# Mutations in a minibinder against a bacterial CdiI immunity protein domain-containing protein

Target sequence: MGQKTASPELELCRRVDEVLYYAWDPIGVSWCPAARDEYQAYLPTVLALLQDDVGAPSVAAYLDEVATARMGLEARPEHSLRTAQLLLEWKREIYSRQ

Starting binder sequence: SNMTKKEVAAVLKRMKNPKSAFKVLMAVAEEYDLTPEEQKAKEKLEKAYKKYDATNFKDKKAEKEFKEAFDELIEVMADKVYDKIMKMRQ

Backbone model:
Amino acid sequence: MGQKTASPELELCRRVDEVLYYAWDPIGVSWCPAARDEYQAYLPTVLALLQDDVGAPSVAAYLDEVATARMGLEARPEHSLRTAQLLLEWKREIYSRQ
Amino acid sequence: SNMTKKEVAAVLKRMKNPKSAFKVLMAVAEEYDLTPEEQKAKEKLEKAYKKYDATNFKDKKAEKEFKEAFDELIEVMADKVYDKIMKMRQ
């Protein structure tokens, strides 16, 4: 198998990681690179939701649950929905190249 | 939605990675002119972090000292922490 570009699964994983840190960032720590890994624990569930073709409301509900139940933040449903829509747009773009 | 100072402090105290938590709070402290009380609390936290880091974040006594110093600094520097975090949350 020679060297290849990243699989769509790996590319999606990397993009989800970036979206959670730079775009979602519910705590407000994206300005601090030392906090880069703060949201990595939530990556597997977000990936599974995207792979199961759930809609943006389901992804947004997970993001709100994490922010409220795990982080102690107030829910920001509009922000979570925008984030979920961005994640789905990236999945569509990445997989459209197949 | 606006969070209170107490809520912001609680969110930072719940951060999963102690290195990240420490670095965020130090970055806030570096941005502002600190009072003598804040400077003393900052130095206490730096010492506690150094000990905790030296155990590869595994010693429970060092962890307790770190968390106590972390909470102390957040409390004395609450206005500065709130100002920075709320500016950065969109």

The site on this CdiI domain-containing protein comprises a loop running from Ile27 through Trp31 to Ala35, the acidic helical residues Asp37 and Glu38 with nearby Tyr42, and the segment from Arg70 to Leu73. The 90-residue binder meets it with helices 1, 2 and 4 and the loop at positions 15 to 17. All structures described, and all gains, losses and neutral effects, are computational estimates rather than measurements.

Each variant is made from, and compared with, the best design so far. Below, target residues are marked as such, and all others belong to the binder.

## E7Y and K84I

The E7Y/K84I variant is predicted to associate less readily than the starting design. Glu7 in helix 1 has no steady contact, while Lys84 in helix 4 lies against target Trp31. The variant cannot be placed reliably on the target, so contacts do not explain the loss.

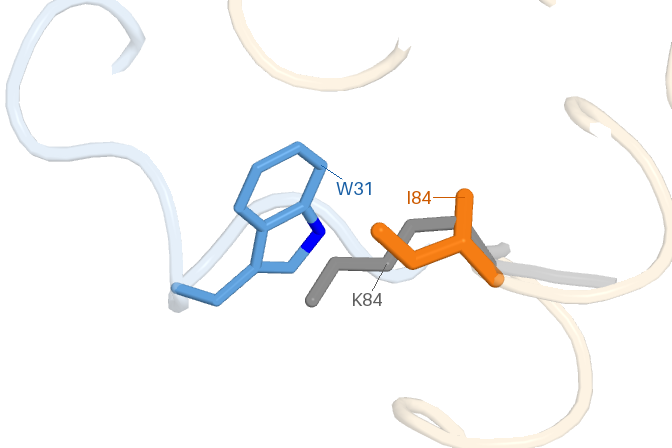
K84I overlaid on the earlier pose beside target Trp31, with the old side chain gray, the new one orange and target residues blue. The close-ups each come from a single predicted structure, whose polar contacts are dashed; the text goes by what most predictions agree on, which may be fewer bonds.

## R14G and K23V

R14G with K23V yields a binder expected to grip less firmly. Arg14 in helix 1 hydrogen-bonds to the backbone of target Ala69 and rests on target Met71, and Lys23 in helix 2 touches target Ala34. No dependable pose emerges. Glycine removes the arginine side chain and may loosen the helix, though either mutation could be responsible.

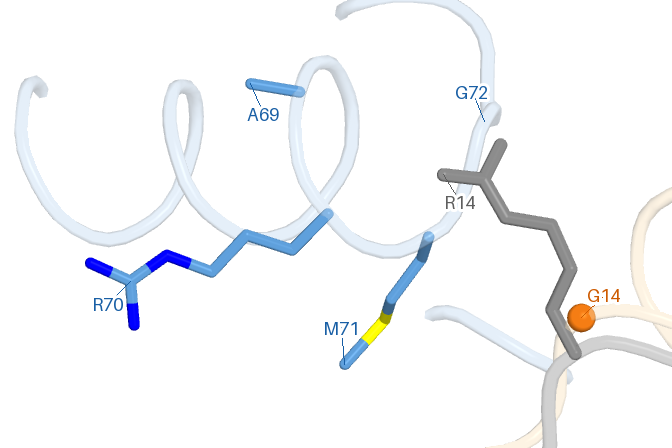
R14G beside target Ala69, Arg70, Met71 and Gly72.

## A27E and M88K

With A27E and M88K, predicted affinity declines, and the starting design stays. Ala27 in helix 2 and Met88 in helix 4 both lie against target Trp31. The new arrangement is uncertain, but charged groups are plausibly poor substitutes for nonpolar cover around this indole ring.

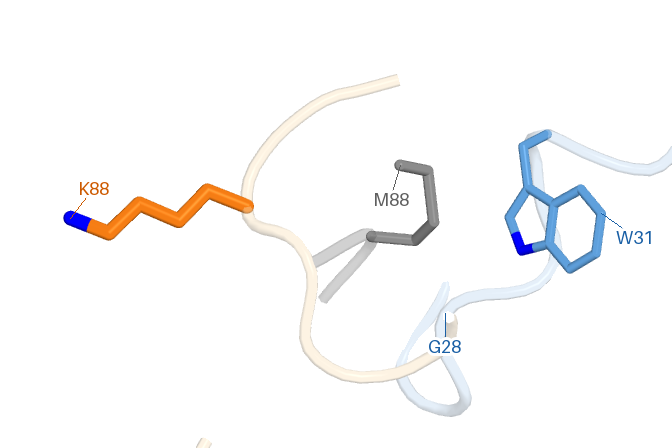
M88K overlaid on the earlier pose, with target Gly28 and Trp31.

## V11M and I85T

What V11M and I85T do to modelled binding is improve it greatly, and both are carried forward. In helix 1, Val11 contacts target Ile27 and Leu73, whereas the longer, flexible Met11 reaches target Ile27, Gly28 and Trp31. In helix 4, Ile85 only grazes the target loop, whereas Thr85 settles against target Trp31.

The pose also shifts. Arg14 moves its packing from target Met71 to target Ile27 and Leu73, and Met15 gains target Val29. Met3 leaves target Leu73, and Asn17 loses a hydrogen bond to target Asp37. A closer fit around the nonpolar loop may explain the gain, which cannot be assigned to either mutation alone.

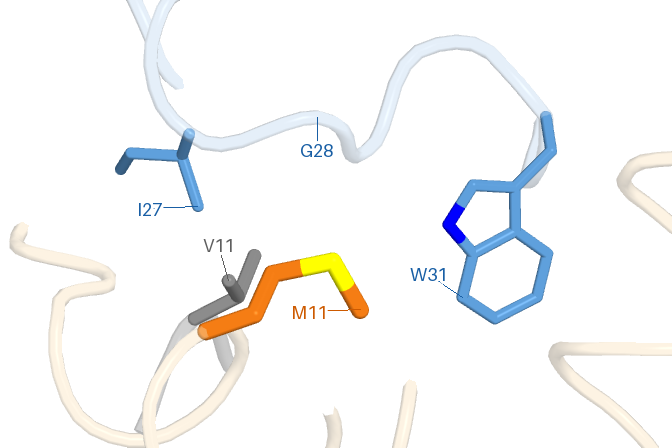
V11M with target Ile27, Gly28 and Trp31, the old binder overlaid on the new pose.

## S20K and R89F

The S20K/R89F variant is predicted to associate far less readily than the best design so far. Ser20 in helix 2 sits against target Ala35 and Glu38, hydrogen-bonding to the latter's backbone, and Arg89 in helix 4 contacts target Trp31. The variant has no reliable placement. Lysine may be too long for the space that serine occupies.

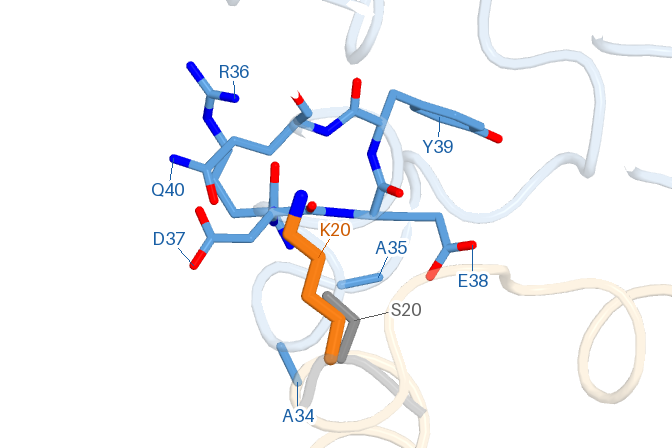
S20K overlaid on the earlier pose, with target Ala34 through Gln40.

## K16Q and D83E

K16Q with D83E yields a binder expected to grip more firmly, and both mutations are kept. Like Lys16, the loop residue Gln16 hydrogen-bonds through its backbone to target Glu38 and also bonds to the backbone of target Arg70, but it gives up packing against target Met71. Position 83 in helix 4 has no steady contact before or after. The contacts do not explain the gain, although removing a positive charge near target Arg70 might contribute.

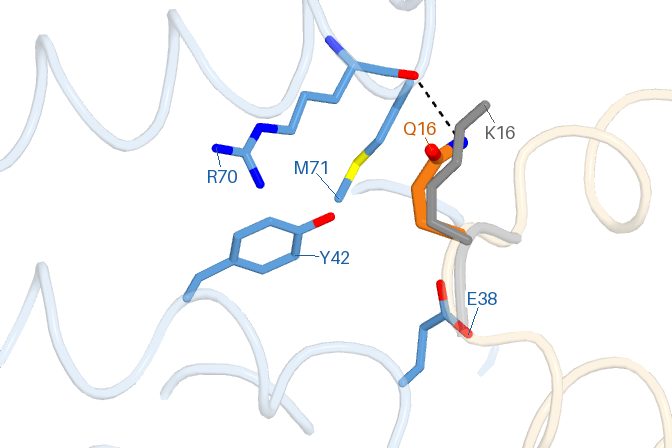
K16Q with target Glu38, Tyr42, Arg70 and Met71.

## K84F and R89M

With K84F and R89M, predicted affinity improves, making this the best design so far. Lys84 has no steady contact in the current pose, whereas Phe84 meets target Trp31. Met89 keeps the contact that Arg89 makes with the same ring. A more nonpolar helix 4 face probably suits the tryptophan, though the two contributions are not separated.

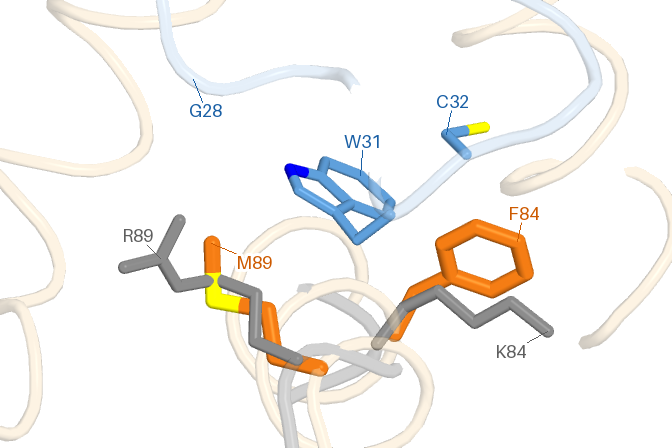
R89M and K84F with target Gly28, Trp31 and Cys32.

## L12A and R14K

The computed effect of L12A and R14K is to reduce binding. Leu12 in helix 1 brushes target Val29 and Trp31, while Ala12 makes no lasting contact. Lys14 retains arginine's packing against target Ile27 and Leu73 and its hydrogen bond to the backbone of target Gly72. It loses the bond to the backbone of target Met71, a residue Gln16 now touches. The cost could come from that bond or from weaker support of helix 1 without leucine.

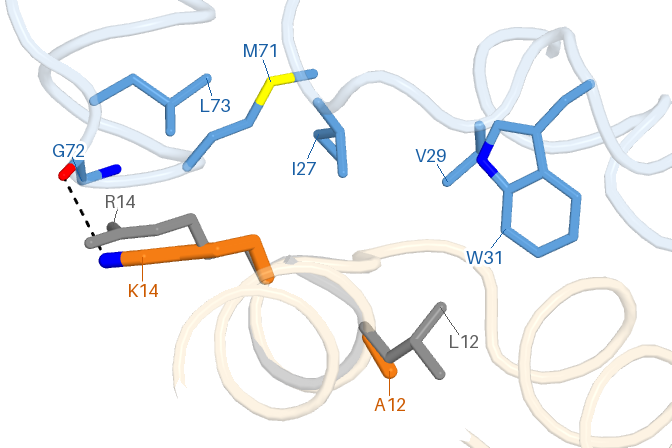
R14K and L12A with target Ile27, Val29, Trp31 and Met71 through Leu73.

## N2K and Q16R

The N2K/Q16R variant is predicted to associate about as readily as the best design so far, and is not kept. Position 2, in a loop, makes no steady contact either way. Arg16 preserves the hydrogen bonds to target Glu38 and Arg70, and Ser20 gains one to the backbone of target Asp37. Positive charge at position 16 therefore seems tolerable, which weakens a simple charge explanation for the K16Q/D83E result.

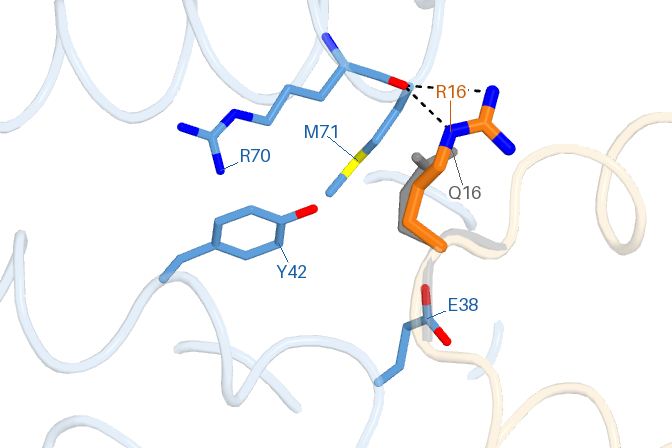
Q16R with target Glu38, Tyr42, Arg70 and Met71.

## F84L and M89H

F84L with M89H yields a binder expected to grip less firmly. Leu84 scarcely reaches target Trp31, although His89 still lies against it. Met11 also loses that ring, and Arg14 loses its bonds to the backbone of target Met71 and Gly72, while Gln16 gains contact with target Met71. Thinner cover on the tryptophan may unsettle the wider interface.

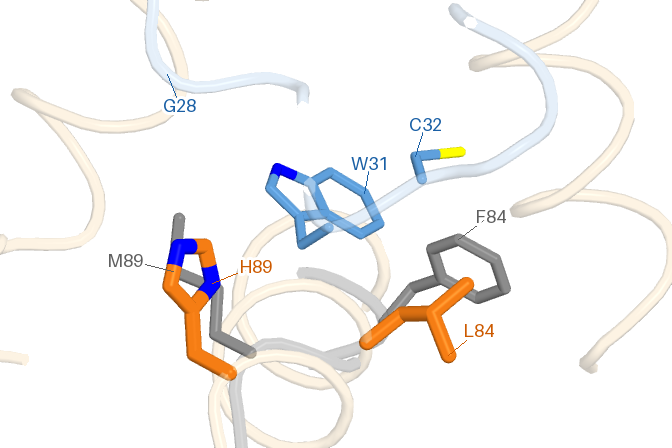
M89H and F84L with target Gly28, Trp31 and Cys32.

## Q16F and F84T

With Q16F and F84T, predicted affinity falls steeply. Phe16 keeps the backbone bond to target Glu38 but merely rests on target Arg70, as its ring cannot replace glutamine's hydrogen bond. The short Thr84 loses target Trp31. Both losses plausibly matter, and a new contact between Met88 and target Cys32 does not compensate.

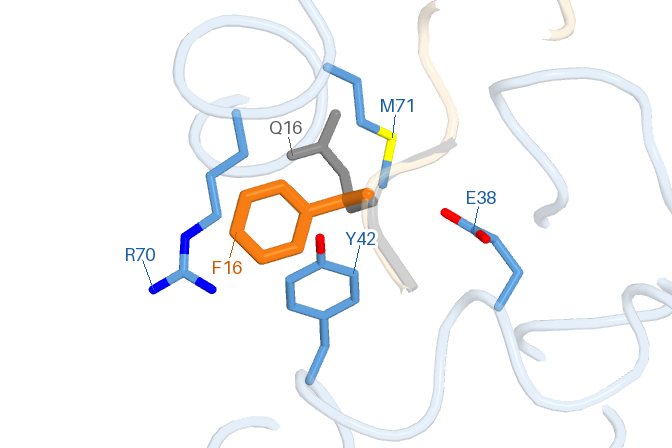
Q16F with target Glu38, Tyr42, Arg70 and Met71.

## R14Y and Q16F

What R14Y and Q16F do to modelled binding is reduce it greatly. Between them, Arg14 and Gln16 hydrogen-bond to the target backbone from Arg70 to Gly72. No trustworthy pose is obtained, but rigid aromatic rings seem unlikely to reproduce the bonds of these flexible polar side chains.

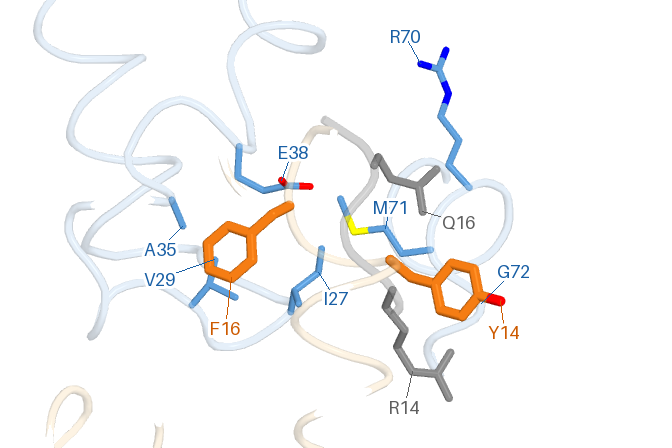
Q16F and R14Y overlaid on the earlier pose, with target residues including Ile27, Glu38 and Arg70 through Gly72.

## S20D and T85I

The S20D/T85I variant is predicted to associate far less readily. Asp20 bonds to the backbone of target Asp37 as well as Glu38, but brings its negative charge close to both acids, making repulsion a likely cost. Ile85 still contacts target Trp31, though it may share the blame. Elsewhere, Lys23 loses its salt bridge to target Asp37, Met15 leaves target Val29, and Arg14 loses its bond to target Gly72.

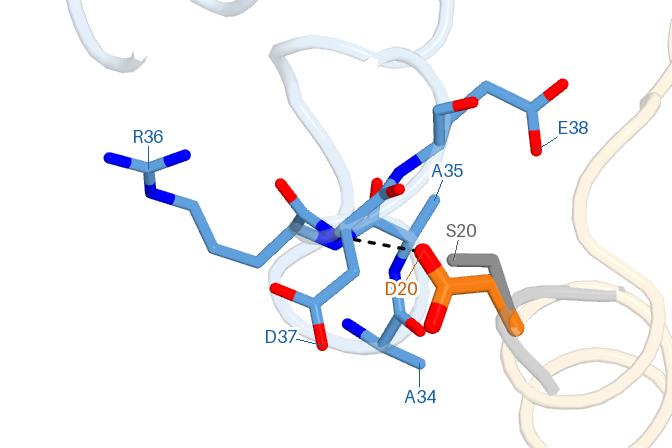
S20D with target Ala34 through Glu38.

## N17D and V24K

N17D with V24K yields a binder expected to grip far less firmly. Asn17 in the loop hydrogen-bonds to target Asp37 and Glu38, and Val24 in helix 2 covers target Cys32, Ala34 and Ala35. The variant's pose is unresolved. Either an acid beside the acidic pair or a charge on the nonpolar patch could be harmful.

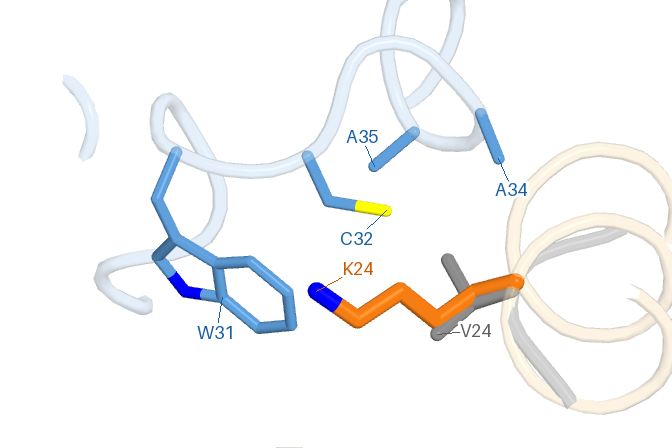
V24K overlaid on the earlier pose, with target Trp31, Cys32, Ala34 and Ala35.

## M15K and K23Y

With M15K and K23Y, predicted affinity drops sharply. Met15 lies against target Val29 and Glu38, while Lys23 touches target Ala34 and pairs with target Asp37. The new contacts cannot be read reliably, but tyrosine cannot form that salt bridge, and Lys15 may bury a charge against the target valine.

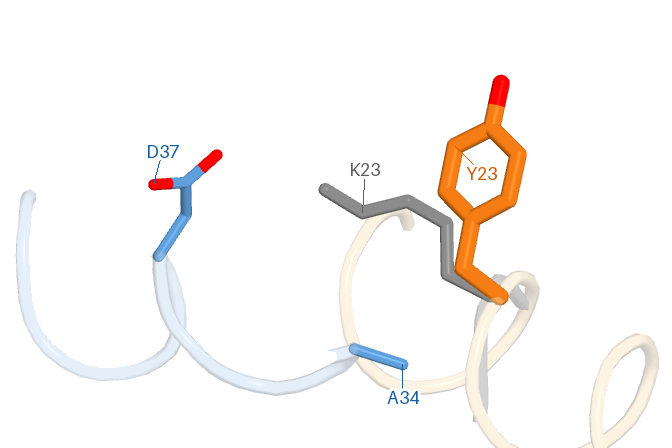
K23Y overlaid on the earlier pose, with target Ala34 and Asp37.

## S20W and M88T

The computed effect of S20W and M88T is a large reduction in binding. No credible placement is found. Tryptophan probably overfills the space Ser20 occupies beside target Ala35 and Glu38, and threonine may fall short of target Trp31, which Met88 reaches.

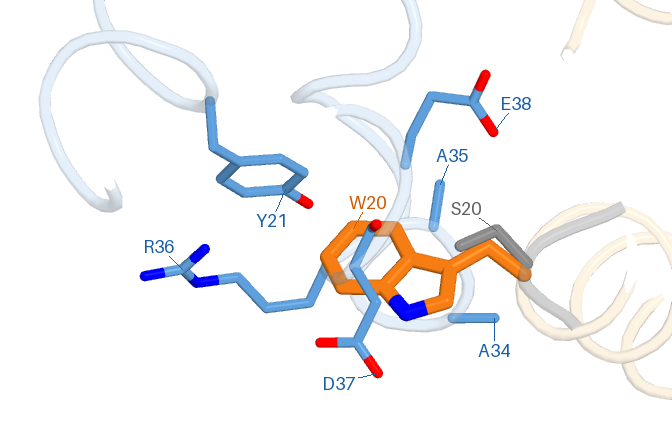
S20W overlaid on the earlier pose, with target Tyr21 and Ala34 through Glu38.

## R14K and M89R

The R14K/M89R variant is predicted to associate about as readily as the best design so far, which is retained. Lys14 again keeps target Ile27, Gly72 and Leu73 but loses the bond to target Met71, which Gln16 now touches. Arg89, like methionine, lies along target Trp31. Unless these mutations offset each other, this points to L12A in the L12A/R14K loss and to K84F in the K84F/R89M gain.

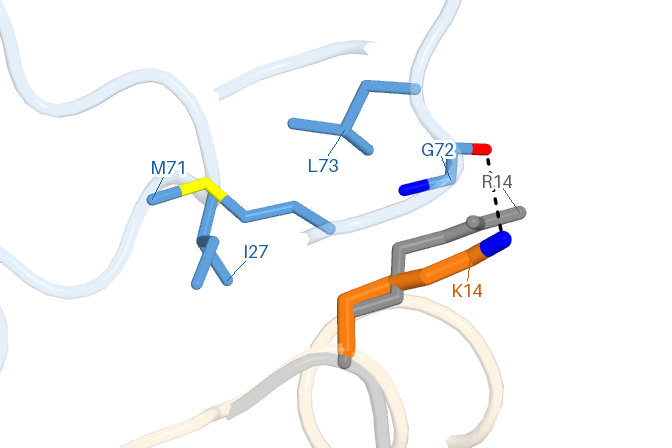
R14K with target Ile27, Met71, Gly72 and Leu73.

## N17H and S20A

N17H with S20A yields a binder expected to grip about as firmly, and neither is kept. His17 retains the backbone bond to target Glu38 and trades the bond to target Asp37 for packing there and a bond to target Gln40. Ala20 keeps serine's packing without its hydrogen bond. Met15 gains target Ala35, while Lys23 loses its salt bridge. Small size may matter more than the hydroxyl at position 20, although His17 could be compensating.

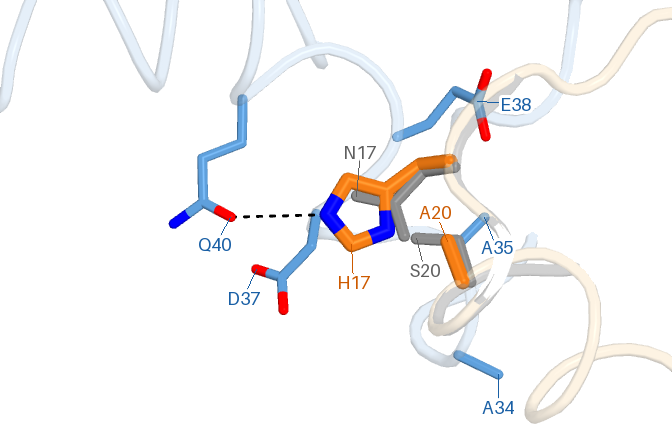
S20A and N17H with target Ala34, Ala35, Asp37, Glu38 and Gln40.

## R14V and S20T

With R14V and S20T, predicted affinity declines greatly. Val14 contacts target Ile27, Met71 and Leu73, but its side chain cannot hydrogen-bond to the target backbone. Thr20 keeps serine's packing yet loses the bond to target Glu38. Lys23 leaves target Ala34, and Gln16 gains target Met71. The missing donor at position 14, crowding by a branched residue at position 20, or both may be responsible.

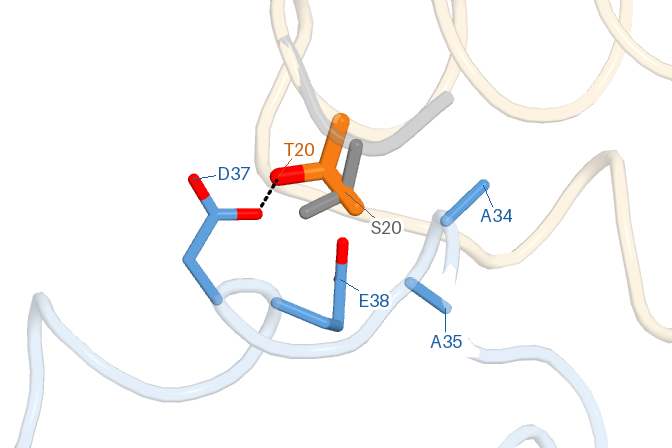
S20T with target Ala34, Ala35, Asp37 and Glu38.

## V11M, K16Q, D83E, K84F, I85T and R89M combined

The best design overall carries these six mutations. It has a confidently modelled interface and is predicted to bind far better than the starting design.

Final binder sequence: SNMTKKEVAAMLKRMQNPKSAFKVLMAVAEEYDLTPEEQKAKEKLEKAYKKYDATNFKDKKAEKEFKEAFDELIEVMADKVYEFTMKMMQ

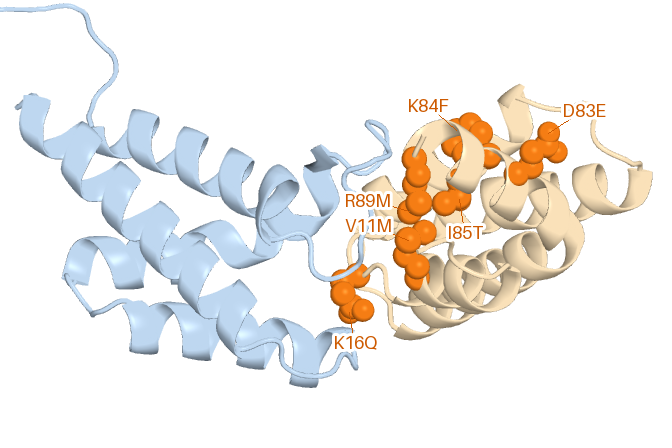
The whole final complex, with the target pale blue, the binder pale orange and side chains that differ from the start as orange spheres.

Because the mutations come in pairs, preferences at single positions are inferences. The predictions favor nonpolar cover around target Trp31, supplied by Met11, Phe84, Thr85, Met88 and Met89. Phenylalanine appears preferable to leucine or threonine at position 84, while position 89 also accepts arginine. Met15 and Val24 cover neighbouring parts of the target loop.

Along the target backbone from Arg70 to Gly72, the predictions favor long hydrogen-bond donors: arginine or possibly lysine at position 14, and glutamine or arginine at 16. Beside target Asp37 and Glu38, they favor asparagine or histidine at 17 and serine or alanine at 20, with Lys23 adding a salt bridge that seems dispensable. They disfavor acids at 17 and 20, larger residues at 20, aromatic rings at 14 and 16, glycine or valine at 14, and lysine at the nonpolar positions 15, 24 and 88.